Shaping a nanobody against HesB

The starting design is a nanobody that sits against the Fe-S cluster assembly protein HesB, using all three CDR loops and part of its framework. All structures and binding effects described here are computed, not measured.

The target is: MLTLTENASTIIKTITGSGEESETSGLRISSETSDSPDLSVAAAGGPEPSDQVIEEGGARVFLEENAAVTLDDKVLDAQVDSSGAVQFTLIQQAS

The starting nanobody is: EVKLVESGGGLVQPGGSLRLSCAASGFTDRLSSMAWYRQTPGKQRDLVADINNDGRTYYGDSVKGRFTISRDNTKNTVYLQMNSLKPEDTAVYYCTAFELVKRGGQTMRYSWGQGTQVTVSS

The predicted pose of the binder on its target:
């Protein structure tokens, strides 16, 4: 199951907001197929019916079925880079 | 580095319309999604609308039915058509984008612009 670092949780909460729309919103991560290494990321108001929902530290991540398989052994981390942008990275979980 | 340039903000009366544009440049791979956020002083940013690269959209409940997000992938530009504007829509509107920085989607970059002011006042 995908896990979030504390930094990722904090940043995802900031990105998806804590105002009027924040109660169900999160980041949705999807993939075209389970064979594809490519992922798509978007803000979403809530999960799709078949999404895996991960809630950690008040942050929500919604994983499309293929993405859930791809990310099952990953940690999502986040940092702010020198330009002020947020960089998300995927780290292998310790086995 | 991704650069996001917003335009189209301004002062309008309640019930009026405004169209925001955001042009993206400087990305090295492809954009996964583009979005608009808004922020009033002293509050956190709220997600207004998002459009991903397959055309799927999301709207915040307070703007649903009044605002429309669209994207021109040939120009890497996203638009926000704002109709039936209300005083509570007054905010700085920020354009944001997710970029896949490495082939295979292992690193993703979230960037935002400088913002454009929208003021709805009689």
């Amino acid at each position: 199951m995908l896990t979030l670092t504390e930094n990722a949780s904090t940043i995802i909460k900031t990105i998806t907001g804590s105002g009027e729309e924040s109660e169900t919103s999160g980041l949705r991560i999807s993939s075209e197929t389970s064979d594809s290494p490519d992922l798509s990321v978007a803000a979403a108001g809530g999960p799709e019916p078949s999404d895996q929902v991960i809630e950690e530290g008040g942050a929500r991540v919604f994983l499309e079925e293929n993405a859930a398989v791809t990310l099952d052994d990953k940690v999502l981390d986040a940092q702010v880079d020198s330009s002020g942008a947020v960089q998300f990275t995927l780290i292998q979980q310790a086995s | 580095e991704v650069k996001l340039v917003e335009s189209g903000g301004g002062l309008v009366q309640p019930g009026g319309s405004l169209r925001l544009s955001c042009a993206a440049s400087g990305f090295t791979d492809r954009l996964s999604s583009m979005a608009w956020y808004r922020q009033t002083p002293g509050k956190q940013r709220d997600l207004v609308a998002d459009i991903n690269n397959d055309g799927r959209t999301y709207y915040g409940d307070s703007v649903k039915g009044r605002f429309t997000i669209s994207r021109d992938n040939t120009k890497n530009t996203v638009y926000l058509q704002m109709n039936s504007l209300k005083p509570e829509d007054t905010a700085v509107y920020y354009c944001t984008a997710f970029e896949l920085v490495k082939r295979g989607g292992q690193t993703m970059r979230y960037s935002w612009g400088q913002g454009t002011q929208v003021t709805v006042s009689s």

Numbering is sequential along each chain, with no antibody scheme. CDR1 meets target Asp38, Val41 and Ala42, and CDR2 covers target Ala42 through Gly45. CDR3 pairs its backbone with target Val86, Phe88 and Leu90, and rests side chains on a hydrophobic patch of target Ile15, Leu27, Val41 and Phe88. Each step makes substitutions in the best nanobody so far, called the template.

How does Tyr58 to Ile in CDR2 compare with the starting design? It is predicted to bind less well. The tyrosine lies against target Ala44 and Gly45, and the variant has no reliable pose. A flat ring may cover these small residues better than a branched chain.

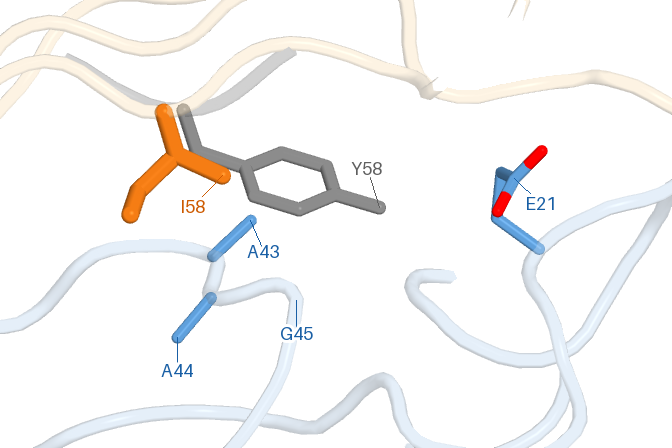
Tyr58 to Ile near target Glu21, Ala43, Ala44 and Gly45, with the old side chain gray, the new one orange and target residues blue. Throughout, dashed lines are the polar contacts of just the one model drawn; the text follows the consensus of the predictions, so the two can differ.

Is Ser32 to Gln in CDR1 a good or bad idea? A bad one, as predicted binding drops. Serine hydrogen-bonds to the backbone of target Val41. The variant cannot be placed with confidence, so what glutamine does instead is unclear.

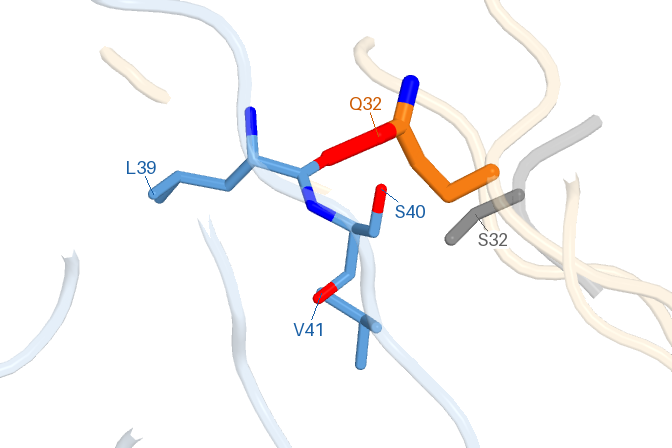
Ser32 to Gln beside target Leu39, Ser40 and Val41.

Could Met108 to Tyr in CDR3 give a tighter hold? No, the modelled hold is far looser. Methionine touches target Val41 and Phe88 and pairs with the latter's backbone. No dependable pose emerges with tyrosine, whose rigid ring may not fit where a flexible chain does.

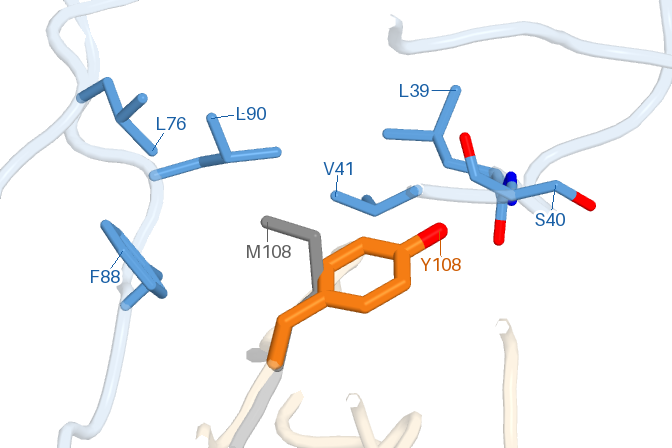
Met108 to Tyr, laid onto the earlier pose, near target Val41, Leu76, Phe88 and Leu90.

How does Arg30 to Thr in CDR1 affect binding? It is expected to underperform the template. Arginine forms a salt bridge with target Asp38, which a short, neutral threonine cannot replace, and the variant's placement is uncertain.

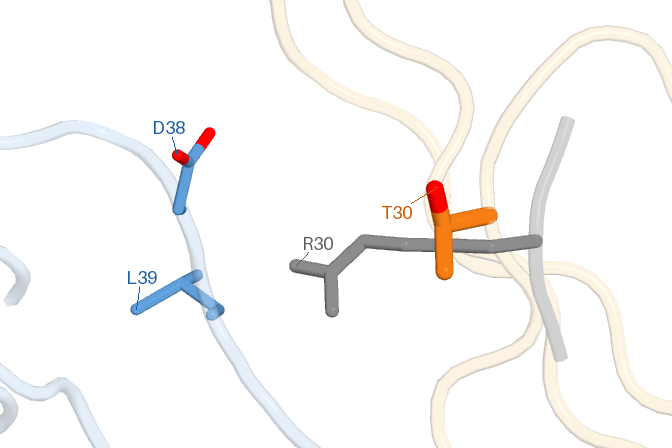
Arg30 to Thr beside target Asp38 and Leu39.

Is Gln106 to Asn in CDR3 a good or bad idea? A good one: predicted affinity rises, and this becomes the template. The shorter residue keeps the backbone hydrogen bond with target Leu90 and now also nestles against it, which may explain the gain. Elsewhere, binder Arg30 gains a salt bridge with target Glu32, while binder Asp50 loses touch with target Ala42.

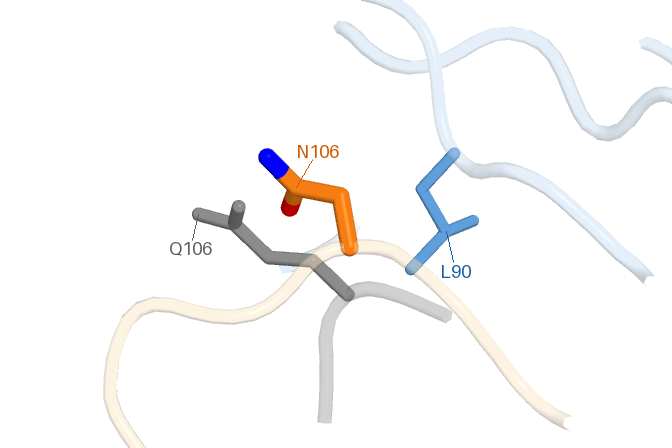
Gln106 to Asn beside target Leu90.

Could Phe98 to Trp with Tyr110 to Phe, both in CDR3, tighten the hold? Yes, the computed hold is tighter, and both join the template. Tryptophan keeps the contacts with target Leu27, Val41 and Phe88 and also reaches Ile15. Phenylalanine, like the tyrosine, touches target Ile15 and Val86 and bonds to the latter's backbone. Binder Arg30 loses its new salt bridge. Fuller coverage of the hydrophobic patch may help, though this step cannot divide the credit.

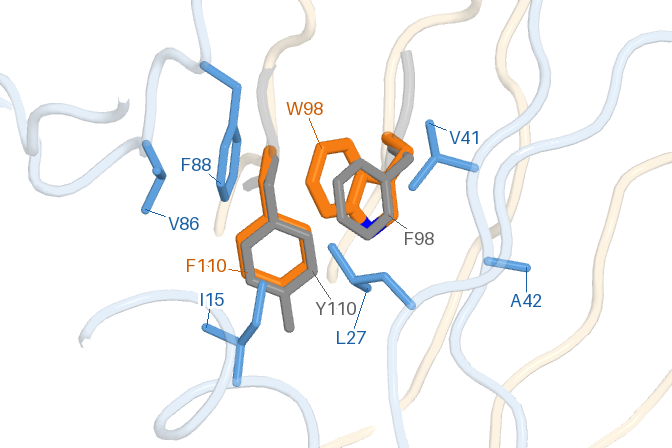
Phe98 to Trp and Tyr110 to Phe among target Ile15, Leu27, Val41, Val86 and Phe88.

How does Asp50 to Glu with Arg56 to Ser, both in CDR2, compare with the template? The pair is predicted to bind less well. Glutamate keeps the packing and hydrogen bond at target Ala43 and adds contact with Ala42. Arginine, though close to the like-charged target Arg28, forms a salt bridge with target Glu48, whereas serine makes no lasting contact. The lost bridge is a plausible cause, but neither substitution is tested alone.

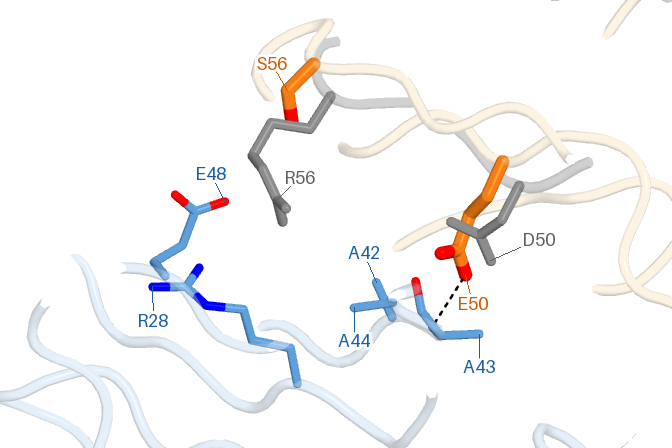
Asp50 to Glu and Arg56 to Ser near target Arg28, Ala42, Ala43 and Glu48.

Is Ser32 to Leu good or bad for binding? Neither, really: predicted binding holds steady, and the template keeps serine. Leucine still touches target Ser40 but gives up the hydrogen bond to Val41, so that bond appears dispensable. Binder Arg103 also loses contact with target Pro37.

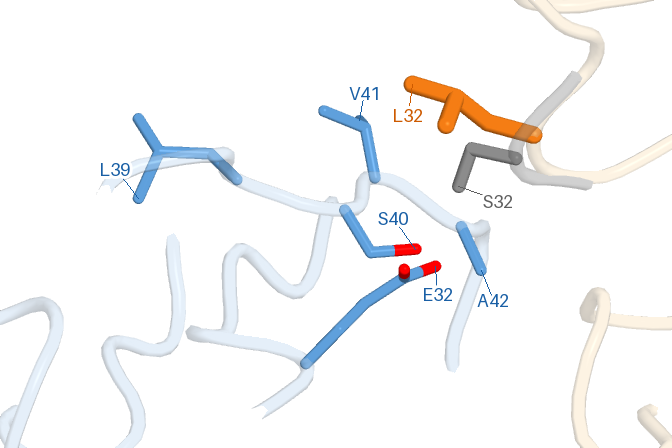
Ser32 to Leu near target Leu39, Ser40 and Val41.

Could Val101 to His in CDR3 give a tighter hold? Yes, the modelled hold tightens, and histidine enters the template. Valine rests on target Leu39 and pairs with its backbone, while histidine has no steady partner. Binder Arg30 now bonds to that backbone instead, but the contacts do not clearly explain the gain.

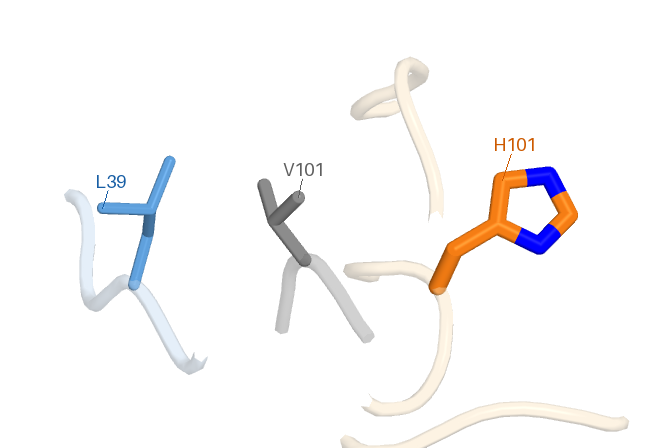
Val101 to His beside target Leu39.

How does Arg103 to Gln in CDR3 affect binding? It is expected to match the template, which stays unchanged. Neither residue makes a persistent contact with the target here.

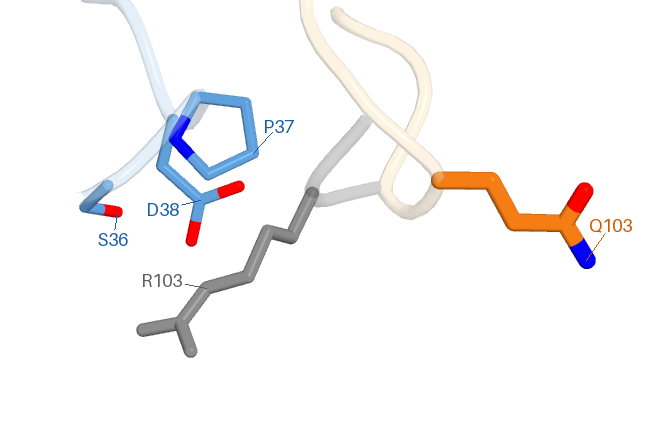
Arg103 to Gln near target Ser36, Pro37 and Asp38.

Is Met108 to Leu a good or bad idea? A bad one, as predicted binding falls steeply. Leucine keeps the backbone bond with target Phe88 but packs against target Val41 in place of Phe88, and binder Leu100 loses touch with target Ser40. Together with the tyrosine result, this suggests that the site suits a slender, unbranched chain.

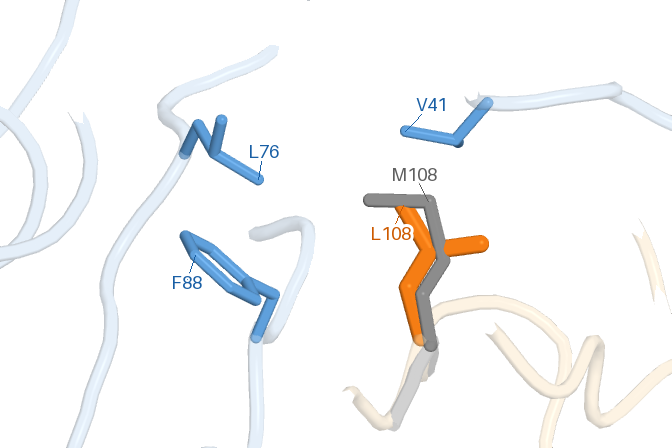
Met108 to Leu among target Val41, Leu76 and Phe88.

Could Ser32 to Ile strengthen the hold? No, the computed hold is much looser. Isoleucine trades the hydrogen bond to target Val41 for contact with Ser40. Despite new contacts elsewhere, binder Ser33 loses its backbone pairing with target Val41 and its contact with Ala42, and binder Asp50 loses its bond to target Ala43. Since leucine is tolerated, branching close to the backbone may be what disturbs these neighbours.

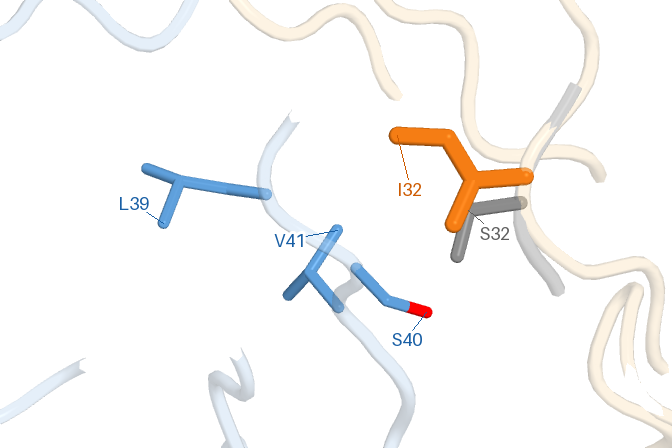
Ser32 to Ile beside target Leu39, Ser40 and Val41.

How does Ser32 to Arg compare with the template? It is predicted to bind far less well. Arginine replaces serine's bond with a salt bridge to target Asp38 and a bond to the backbone of target Leu39. Meanwhile binder Arg30, Ser33 and Asp50 lose hydrogen bonds to the target backbone, a cost that seems to outweigh the new contacts.

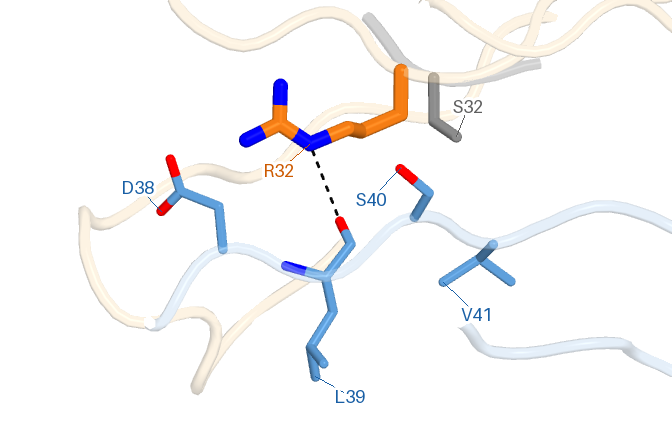
Ser32 to Arg near target Asp38, Leu39, Ser40 and Val41.

Is Tyr58 to Phe good or bad for binding? Neither: predicted affinity stays about level, and tyrosine remains. Both rings cover target Ala44 and Gly45. Given the isoleucine result, the ring appears to matter more than its hydroxyl.

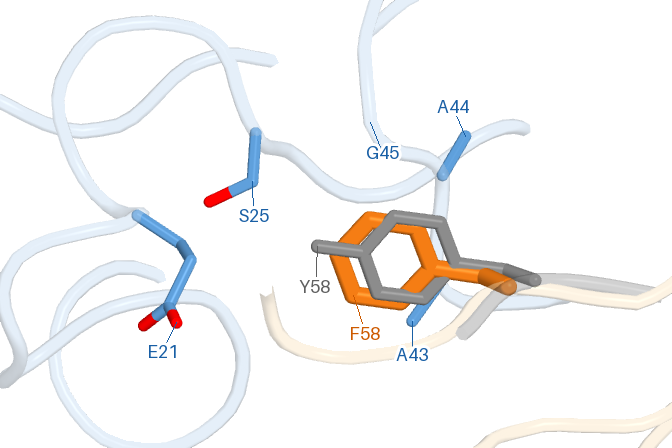
Tyr58 to Phe near target Glu21, Ala44 and Gly45.

Could Met108 to Leu with Arg109 to Ile in CDR3 tighten the hold? No, the modelled hold loosens. Leucine again shifts its packing from target Phe88 to Val41. Arginine's salt bridge with target Asp81, hydrogen bond to Gln87 and packing on Ala85 give way to a light brush against target Ala85 and Val86. Leucine is the likelier cause, since it is harmful alone.

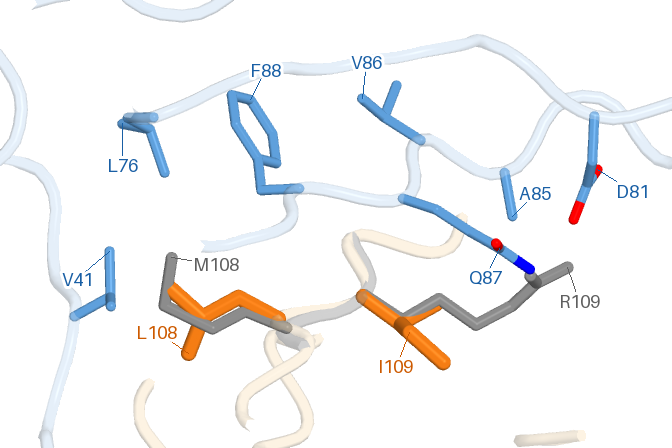
Met108 to Leu and Arg109 to Ile near target Val41, Asp81, Ala85 and Phe88.

How does Ser32 to Ile with Arg109 to Ile affect binding? The pair is expected to underperform the template. Binder Ile32 leans on target Ser40 and Val41 without serine's hydrogen bond, and binder Ile109 only grazes target Ala85 through Gln87. Binder Ser33 again loses its backbone pairing, and binder Leu100 slips from target Leu39 and Ser40 to Asp38, either of which may contribute.

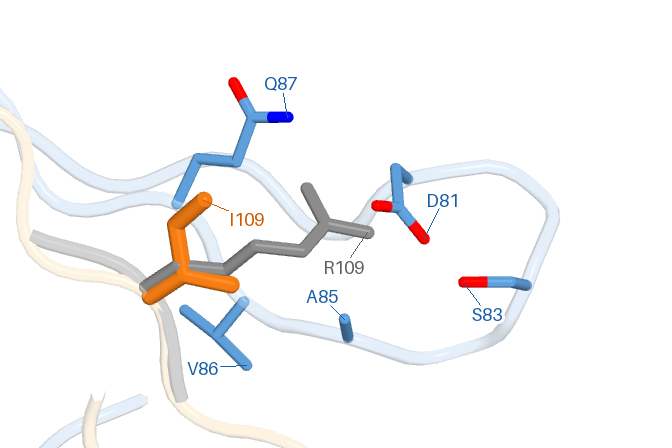
Arg109 to Ile near target Asp81, Ala85, Val86 and Gln87.

Is Arg109 to Ile alone a good or bad idea? Neither, as computed binding holds steady, and the template keeps arginine. Isoleucine gives up the salt bridge with target Asp81 and merely skims Ala85 and Val86. New contacts from binder Arg45 to target Ser18 and binder Thr107 to target Gln87 may compensate. This points to the other substitution as the liability in each of the previous two steps.

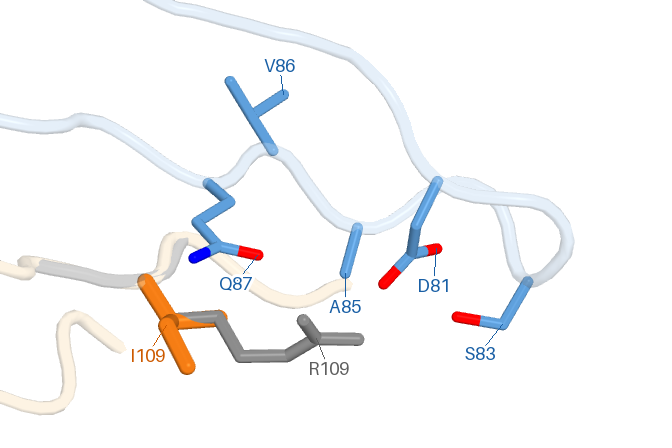
Arg109 to Ile beside target Asp81, Ser83, Ala85 and Val86.

Could Phe110 to Tyr give a tighter hold? No, the predicted hold is far looser, with no trustworthy pose. Phenylalanine lies against target Ile15 and pairs with the backbone of target Val86. Tyrosine fits here in the starting design, so its hydroxyl may be hard to accommodate only after later changes, perhaps because binder Trp98 now shares target Ile15.

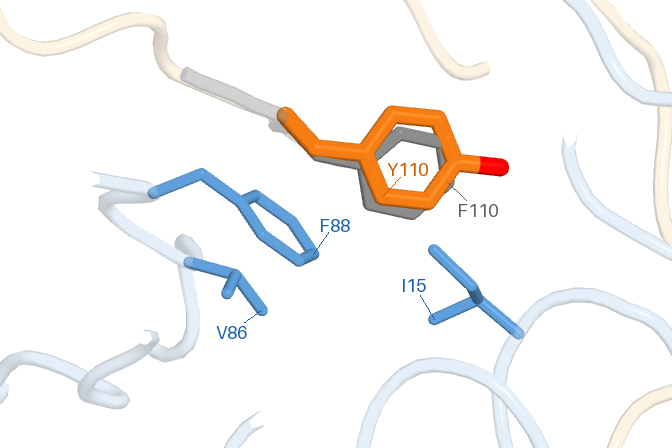
Phe110 to Tyr, laid onto the earlier pose, near target Ile15, Val86 and Phe88.

How does Ser33 to Asp in CDR1 compare with the template? It is predicted to bind far less well. Serine bonds to the backbone of target Val41 through both its own backbone and its hydroxyl, and touches target Ala42. The variant adopts a different pose, with aspartate bonding to target Thr89. A charged group that cannot donate the hydroxyl's hydrogen bond probably suits the original site poorly.

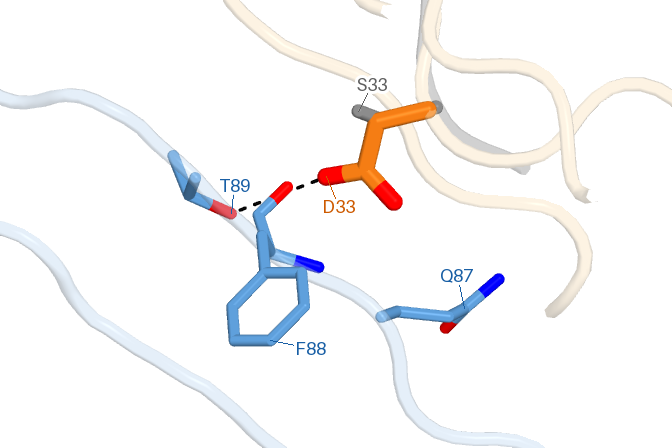
Ser33 to Asp, with the old binder laid onto the new pose, near target Gln87, Phe88 and Thr89.

The best design carries Gln106 to Asn, Phe98 to Trp, Tyr110 to Phe and Val101 to His. It is predicted to bind far better than the start, with a confidently modelled interface.

Its sequence is: EVKLVESGGGLVQPGGSLRLSCAASGFTDRLSSMAWYRQTPGKQRDLVADINNDGRTYYGDSVKGRFTISRDNTKNTVYLQMNSLKPEDTAVYYCTAWELHKRGGNTMRFSWGQGTQVTVSS

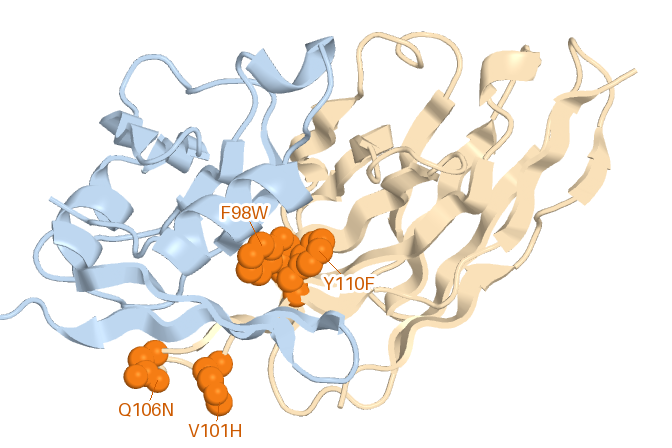
The whole final complex, with the target pale blue, the binder pale orange and side chains that differ from the start as orange spheres.

Against HesB, the predictions favor a binder that covers the hydrophobic patch and hydrogen-bonds to the exposed backbone around it. In CDR3, that means Trp98 together with Phe110, a flexible Met108 against target Phe88, and a short Asn106 against target Leu90. Binder His101 is also favored, for unclear reasons. In the other loops, they favor a small hydrogen-bond donor at Ser33, serine or leucine at position 32, an aromatic ring at 58, and keeping Arg30 and the pair of Asp50 and Arg56.

Binder positions 103 and 109 each tolerate the neutral replacement tried. The predictions argue against leucine or tyrosine at 108, tyrosine at 110 alongside Trp98, aspartate at 33, isoleucine at 58, and glutamine, isoleucine or arginine at 32. New contacts appear to be a poor trade when they cost the binder its backbone pairing with target Val41.